# Designing an antibody Fv against a Streptomyces maltotransferase domain-containing protein

The target is a maltotransferase domain-containing protein from an unclassified Streptomyces.

Target sequence, possibly a single domain: GTDRWGAEVTPDAEGLWTYTVEAWGDPVTTWRHHAQIKIPAGMDTELVLEEGARLYERAATEVPSEQRQVLLIAAEHLRDDTRPATARLAAALTPQVDAVLSRYPLRELVTASEPLPLLV

Starting Fv, numbered sequentially along each chain: VH: QVQLQQSGAELMNPGASVKISCKSTGYIYFLFFMEWVKQRPGHGLEWMGEILPDSTETNHNEKFKGKAIFTADASSNTAYMELSSLTSEDSAVYYCARDYPLFLFRAHYWGQGTLVTVSA VL: DVLMTQTPLSLPVSLGDQASISCRSSQTLTRRNRRRHVEWYLQKPGQSPKLLIYKNSNKESGVPDRVSGSGSGTDFTLKISRVEAEDLGVYYCFQRNRDPFTFGGGTKLEIK

All structures and binding outcomes here are computed predictions, and none has been checked by experiment.

## The heavy-chain loops and CDR-L1

Q: Heavy-chain S55 rests against target T94, while heavy-chain P101 has no lasting contact. What happens to binding in the S55N/P101I variant?

A: It is predicted to go up, and this variant becomes the baseline. N55 stays against T94 and adds a hydrogen bond to the backbone of target A90, while I101 has no steady partner. The longer reach of the amide may explain the gain, but neither substitution is tested alone.

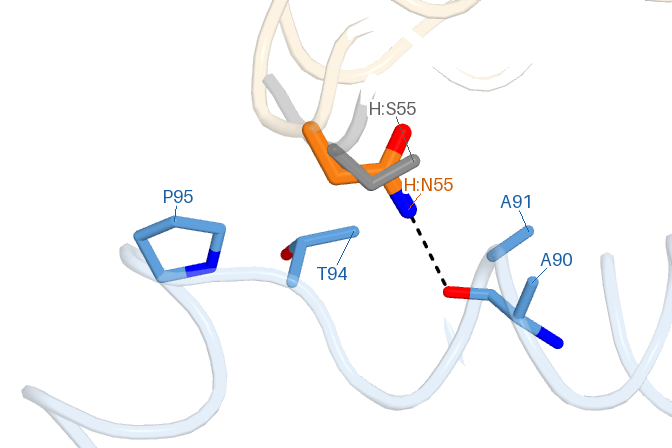
Heavy-chain S55N is shown with the old side chain in gray, the new one in orange, and target A90, A91, T94 and P95 in blue. The close-ups each come from a single predicted structure, whose polar contacts are dashed; the text goes by what most predictions agree on, which may be fewer bonds.

Q: Heavy-chain F30 lies against target Q96, light-chain R35 grazes target D81 and T82, and heavy-chain I28 and light-chain R36 have no steady partners. Does heavy-chain I28L/F30T with light-chain R35D/R36E improve recognition?

A: Yes, predicted recognition improves, and all four substitutions enter the baseline. The pose shifts: L28 meets target Q69 and I73, T30 hydrogen-bonds to Q96, and D35 makes a backbone hydrogen bond to D81 despite their shared charge. E36 stays free, and heavy-chain D99 gains a salt bridge to target R83. The benefit may be spread across these contacts.

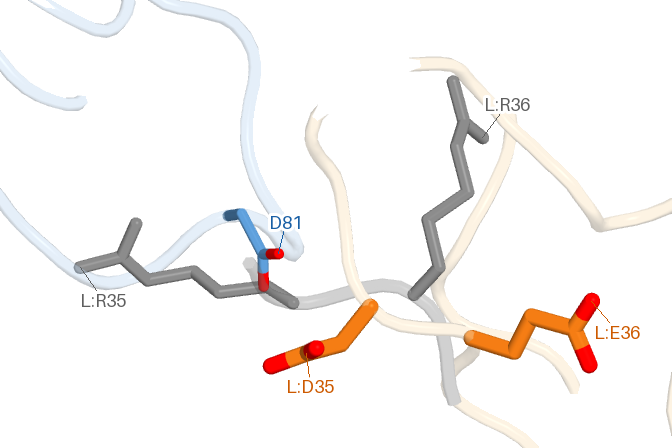
Light-chain R35D/R36E is shown near target D81, with the old binder laid onto the new pose.

## Around target I73 and Q96

Q: Heavy-chain L31 nestles against target V70, I73 and Q96, with a backbone hydrogen bond to H77. Heavy-chain R106 forms a salt bridge with target D80 and a hydrogen bond with T82. Rate L31I/R106K: helps, hurts, or neutral?

A: It hurts predicted binding, so the baseline stands. I31 keeps the leucine's contacts, but K106 loses touch with the target. Lysine probably cannot replace arginine's broad guanidinium group, which can engage two partners at once, though I31 may share the blame.

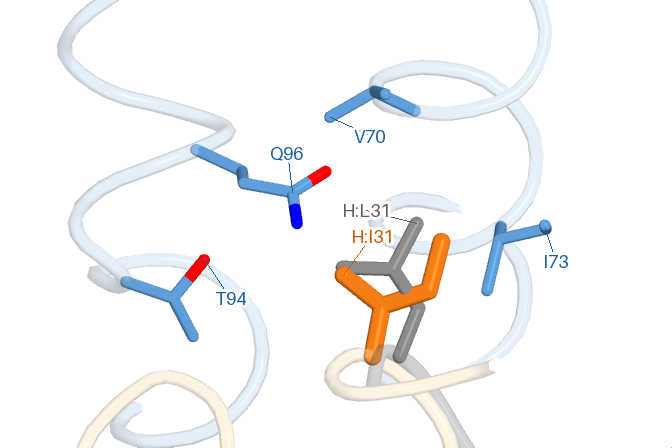
Heavy-chain L31I is shown among target V70, I73, T94 and Q96.

Q: Light-chain H37 hydrogen-bonds to target D81 and touches T82, while heavy-chain L31 contacts target V70, I73 and Q96. What happens to binding with heavy-chain L31V and light-chain H37Y?

A: It is expected to go down. V31 no longer reaches V70, and Y37 keeps only T82. A shorter hydrophobic side chain and a lost hydrogen bond are both plausible causes.

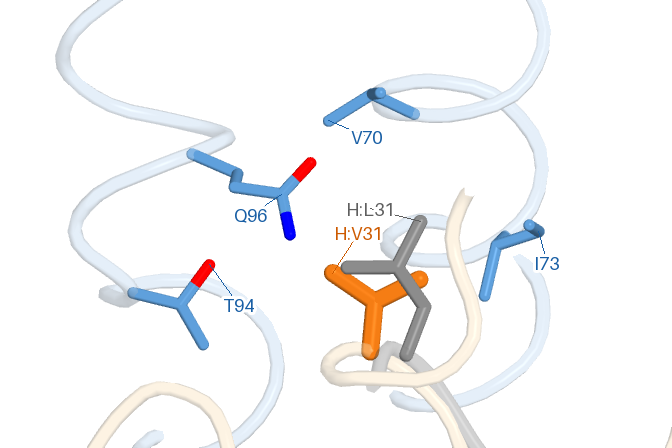
Heavy-chain L31V appears beside target V70, I73, T94 and Q96.

Q: Heavy-chain D54 hydrogen-bonds to target T94 and the Q96 backbone. Heavy-chain D99 pairs with target R83 but sits near the like-charged D80. Does D54S/D99R confer improved recognition?

A: No; predicted recognition is about the same, and the baseline is kept. S54 merely rests on T94, and R99 has no steady contact. Either the aspartates' bonds are dispensable, or their loss is offset by relief of the D80 repulsion and by new packing, such as heavy-chain L102 against target I73.

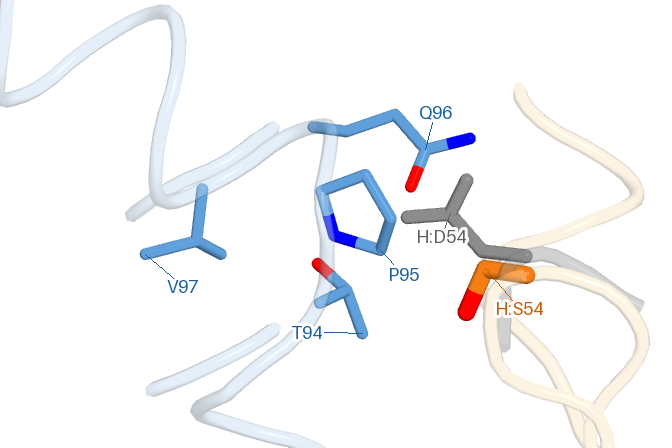
Heavy-chain D54S is shown with target T94, P95, Q96 and V97.

Q: Heavy-chain L28 leans on target Q69 and I73. Rate L28V: helps, hurts, or neutral?

A: It hurts, by prediction. V28 holds neither contact. As this is the only substitution, it suggests that leucine's extra carbon is needed to reach the target helix.

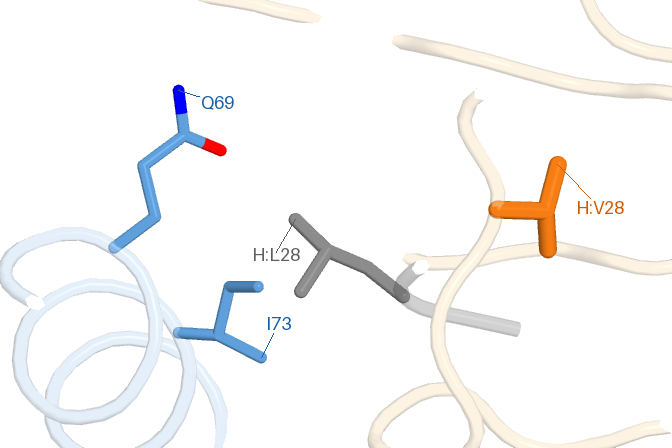
Heavy-chain L28V is shown opposite target Q69 and I73.

Q: Heavy-chain L31 sits among target V70, I73 and Q96, and heavy-chain D99 pairs with target R83. What happens to binding in the L31I/D99E variant?

A: It is predicted to fall sharply. I31 retains only the backbone bond to target H77, and E99 loses the salt bridge while staying near target D80. Since I31 keeps its packing in L31I/R106K, the longer acid may be unsettling the interface, leaving repulsion without a compensating attraction.

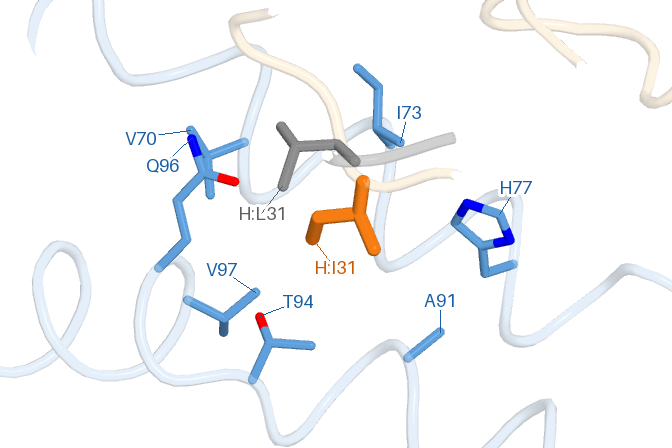
Heavy-chain L31I is shown with target residues including V70, I73, H77 and Q96.

## Around target T94 and the D81–R83 loop

Q: Heavy-chain D54 hydrogen-bonds to target T94 and Q96, and light-chain R34 to the backbone of target D81. Does heavy-chain D54L with light-chain R34E improve recognition?

A: No, predicted recognition worsens greatly. No reliable pose emerges, so contacts cannot explain the result. Leucine may be too bulky where a small serine seems tolerated, and glutamate may be repelled by D81.

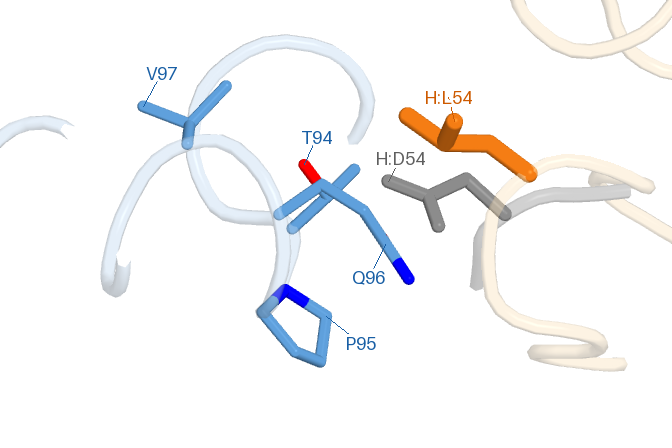
Heavy-chain D54L appears beside target T94, P95, Q96 and V97.

Q: Light-chain D35 has a backbone hydrogen bond to target D81, and light-chain R96 lies against target T82, near R83. Rate D35Y/R96N: helps, hurts, or neutral?

A: It hurts modelled binding badly. Y35 loses the target, N96 only brushes T82, and the salt bridge from heavy-chain D99 to target R83 disappears. Removing two like-charge pairings apparently fails to repay a looser hold on this loop.

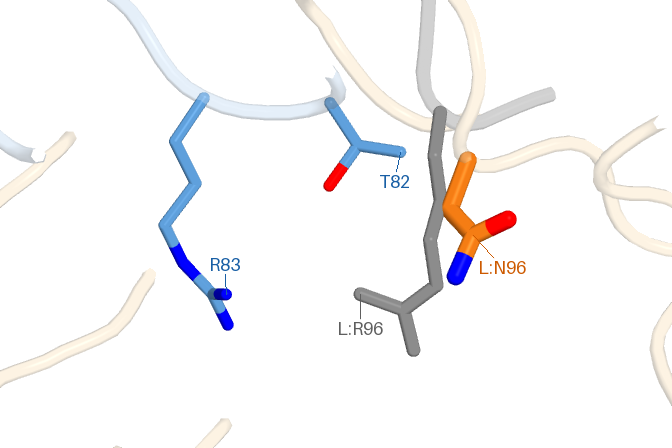
Light-chain R96N is shown next to target T82 and R83.

Q: Heavy-chain L52 touches target A91, and heavy-chain L102 skims target I73 and E76. What happens to binding in the L52F/L102F variant?

A: It is predicted to drop steeply, and the Fv cannot be placed with confidence. A rigid ring may not fit where leucine already meets A91, though either substitution could be responsible.

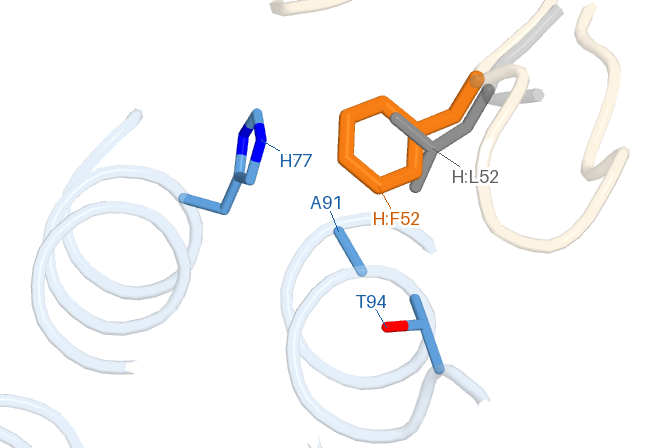
Heavy-chain L52F, laid onto the baseline pose, is shown with target H77, A91 and T94.

## The CDR-H1 and CDR-L1 contacts

Q: Heavy-chain F33 lies against target H77 and R83, while light-chain R34, D35 and H37 each hydrogen-bond with target D81. Does heavy-chain F33S with light-chain R34Y/D35H/H37Y confer improved recognition?

A: No, computed recognition is far worse, with no dependable pose to inspect. The variant probably removes aromatic packing and disrupts the bonds around D81 at once, and the two effects cannot be separated.

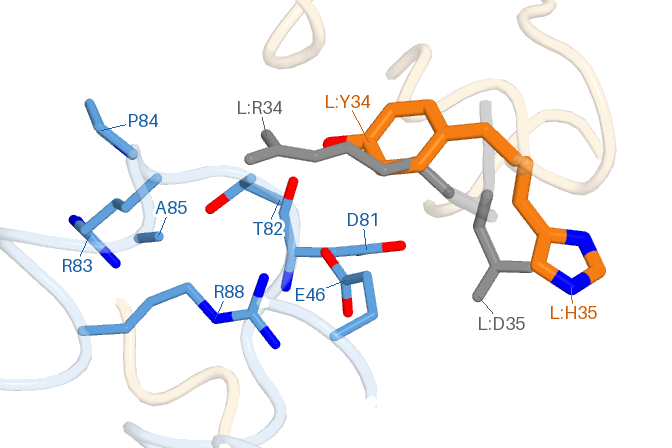
Light-chain R34Y/D35H, laid onto the baseline pose, is shown with target residues including E46, D81, T82 and R88.

Q: Heavy-chain L31 fills the space between target V70, I73 and Q96. Rate L31F: helps, hurts, or neutral?

A: It hurts severely in the prediction, and this substitution alone leaves the binding pose uncertain. Phenylalanine is also hydrophobic, so the site likely selects for size and shape, with too little room for a ring.

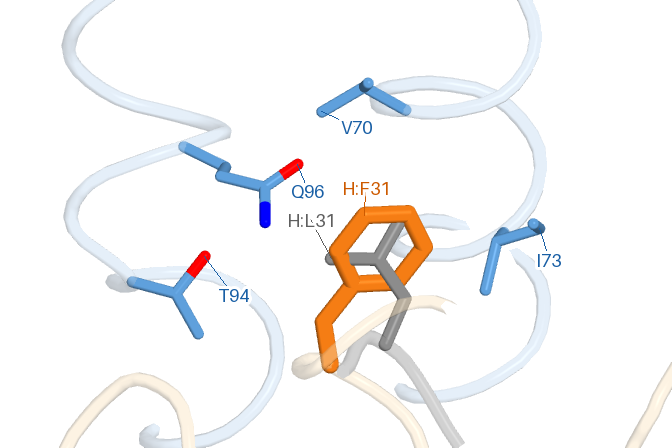
Heavy-chain L31F is shown among target V70, I73, T94 and Q96.

## CDR-L3 and the surrounding loops

Q: Light-chain F101 makes only glancing contact with target T82. What happens to binding in the F101Y variant?

A: It is predicted to go up, and Y101 joins the baseline. The tyrosine settles against T82 and hydrogen-bonds to its backbone, while heavy-chain F33 gains contact with target A91. The added hydroxyl likely suits a loop whose backbone groups are not tied up in a helix.

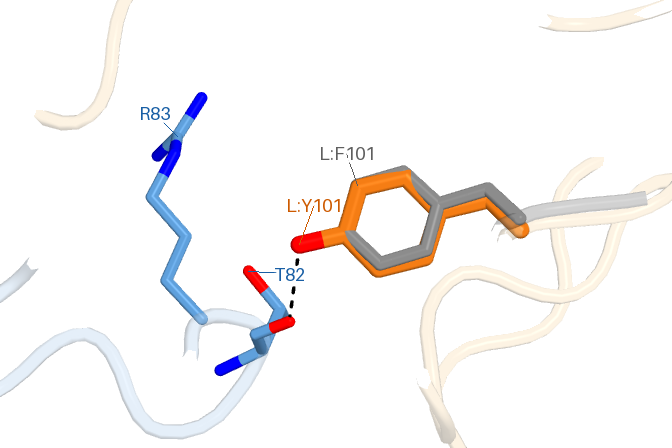
Light-chain F101Y is shown beside target T82 and R83.

Q: Light-chain R96 touches target T82, close to the positive charge of target R83. Does R96Q improve recognition?

A: No, predicted recognition worsens. Q96 still touches T82 and the like-charge pairing is gone, so the contacts do not explain the loss.

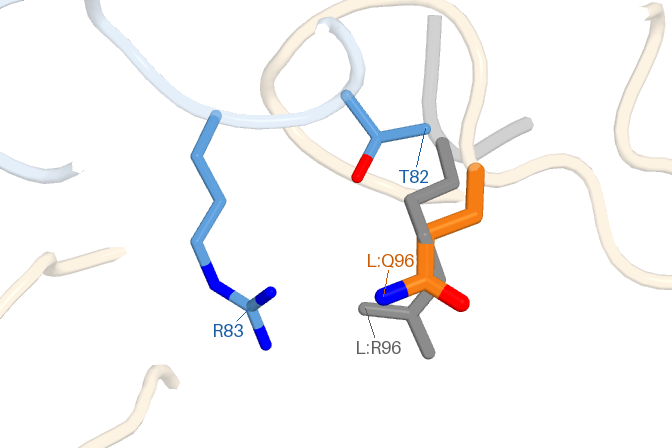
Light-chain R96Q appears with target T82 and R83.

Q: Heavy-chain L52 touches target A91, and heavy-chain D54 bonds to target T94 and Q96. Light-chain R31 forms a salt bridge with target D81, and light-chain Y101 bonds to the target T82 backbone. Rate heavy-chain L52V/D54N with light-chain R31K/Y101F: helps, hurts, or neutral?

A: It hurts predicted binding greatly, leaving no trustworthy pose. Each substitution is conservative, but Y101F removes a useful hydroxyl, and the others may weaken further contacts at the same time.

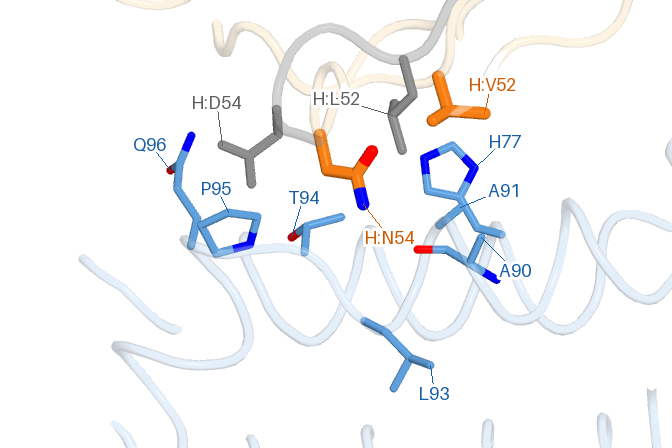
Heavy-chain L52V/D54N, laid onto the baseline pose, is shown with target residues including H77, A91, T94 and Q96.

Q: Heavy-chain F103 grazes target E76, and light-chain Y101 rests on target T82 and bonds to its backbone. What happens to binding with heavy-chain F103R and light-chain Y101K?

A: It is expected to go up, and both substitutions enter the baseline. R103 lies against E76, and K101 preserves the backbone bond despite nearby target R83. Light-chain R34 also gains a salt bridge to target E46. Added positive charge may suit this acid-rich surface, though neither substitution can be credited alone.

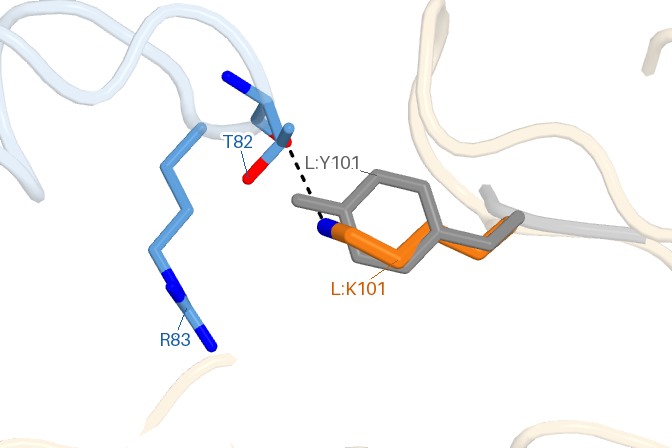
Light-chain Y101K is shown next to target T82 and R83.

Q: Light-chain R96 still lies against target T82, near R83. Does R96Y confer improved recognition?

A: No, modelled recognition worsens, and the baseline stands. Y96 keeps the T82 contact, but target R83 loses its packing with heavy-chain E50 and its salt bridge with heavy-chain D99. Together with R96Q, this suggests that arginine contributes something beyond touching T82.

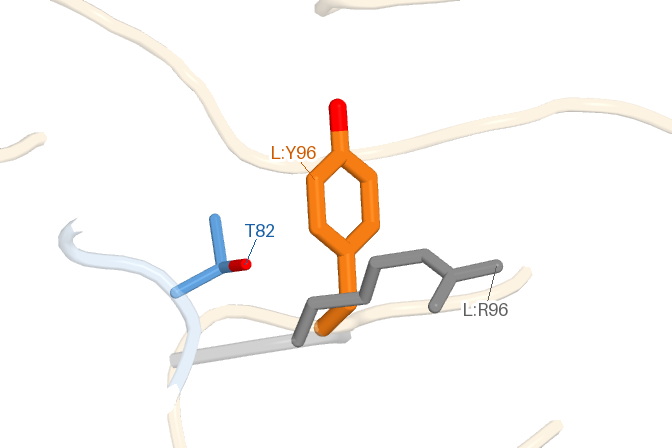
Light-chain R96Y is shown beside target T82.

## The whole interface

The best design, predicted to bind far better than the start, carries heavy-chain I28L/F30T/S55N/P101I/F103R and light-chain R35D/R36E/F101K.

Its sequence: VH: QVQLQQSGAELMNPGASVKISCKSTGYLYTLFFMEWVKQRPGHGLEWMGEILPDNTETNHNEKFKGKAIFTADASSNTAYMELSSLTSEDSAVYYCARDYILRLFRAHYWGQGTLVTVSA VL: DVLMTQTPLSLPVSLGDQASISCRSSQTLTRRNRDEHVEWYLQKPGQSPKLLIYKNSNKESGVPDRVSGSGSGTDFTLKISRVEAEDLGVYYCFQRNRDPKTFGGGTKLEIK

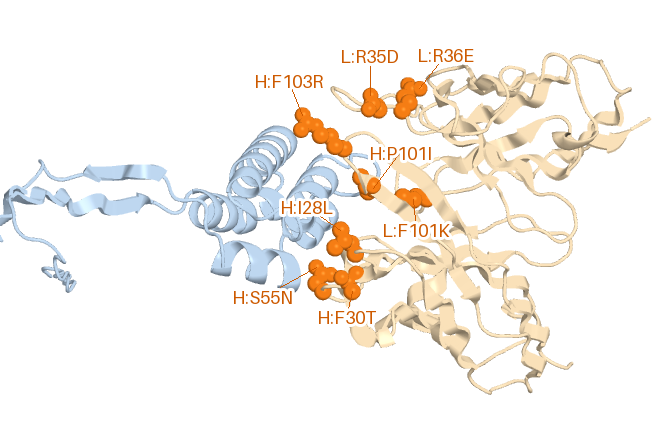
The final complex shows the target in pale blue and the binder in pale orange, with side chains that differ from the start as orange spheres.

On the target helix bearing V70, I73 and H77, the predictions favor closely fitted hydrophobic side chains: leucines at heavy-chain 28 and 31, alongside F32 and F33. Around target A90, T94 and Q96, they favor compact hydrogen-bonding residues such as heavy-chain T30, D54 and N55, with heavy-chain L52 against target A91, although this evidence comes from combined substitutions.

The target's D80–R83 loop is best matched by polar and charged partners. Heavy-chain R106 meets target D80, light-chain R31, R34, D35 and H37 surround target D81, and heavy-chain E50 and D99 pair with target R83. The predictions also favor arginine at light-chain 96 and a long hydrogen-bond donor at light-chain 101, either tyrosine or lysine accompanied by heavy-chain R103.

They argue against shortening heavy-chain L28, placing a ring at heavy-chain 31, or replacing light-chain R96 merely because it sits near a like charge. With less certainty, they also disfavor extra bulk at heavy-chain 52 or 54, glutamate at heavy-chain 99, lysine at heavy-chain 106, and stripping away the bonds to target D81.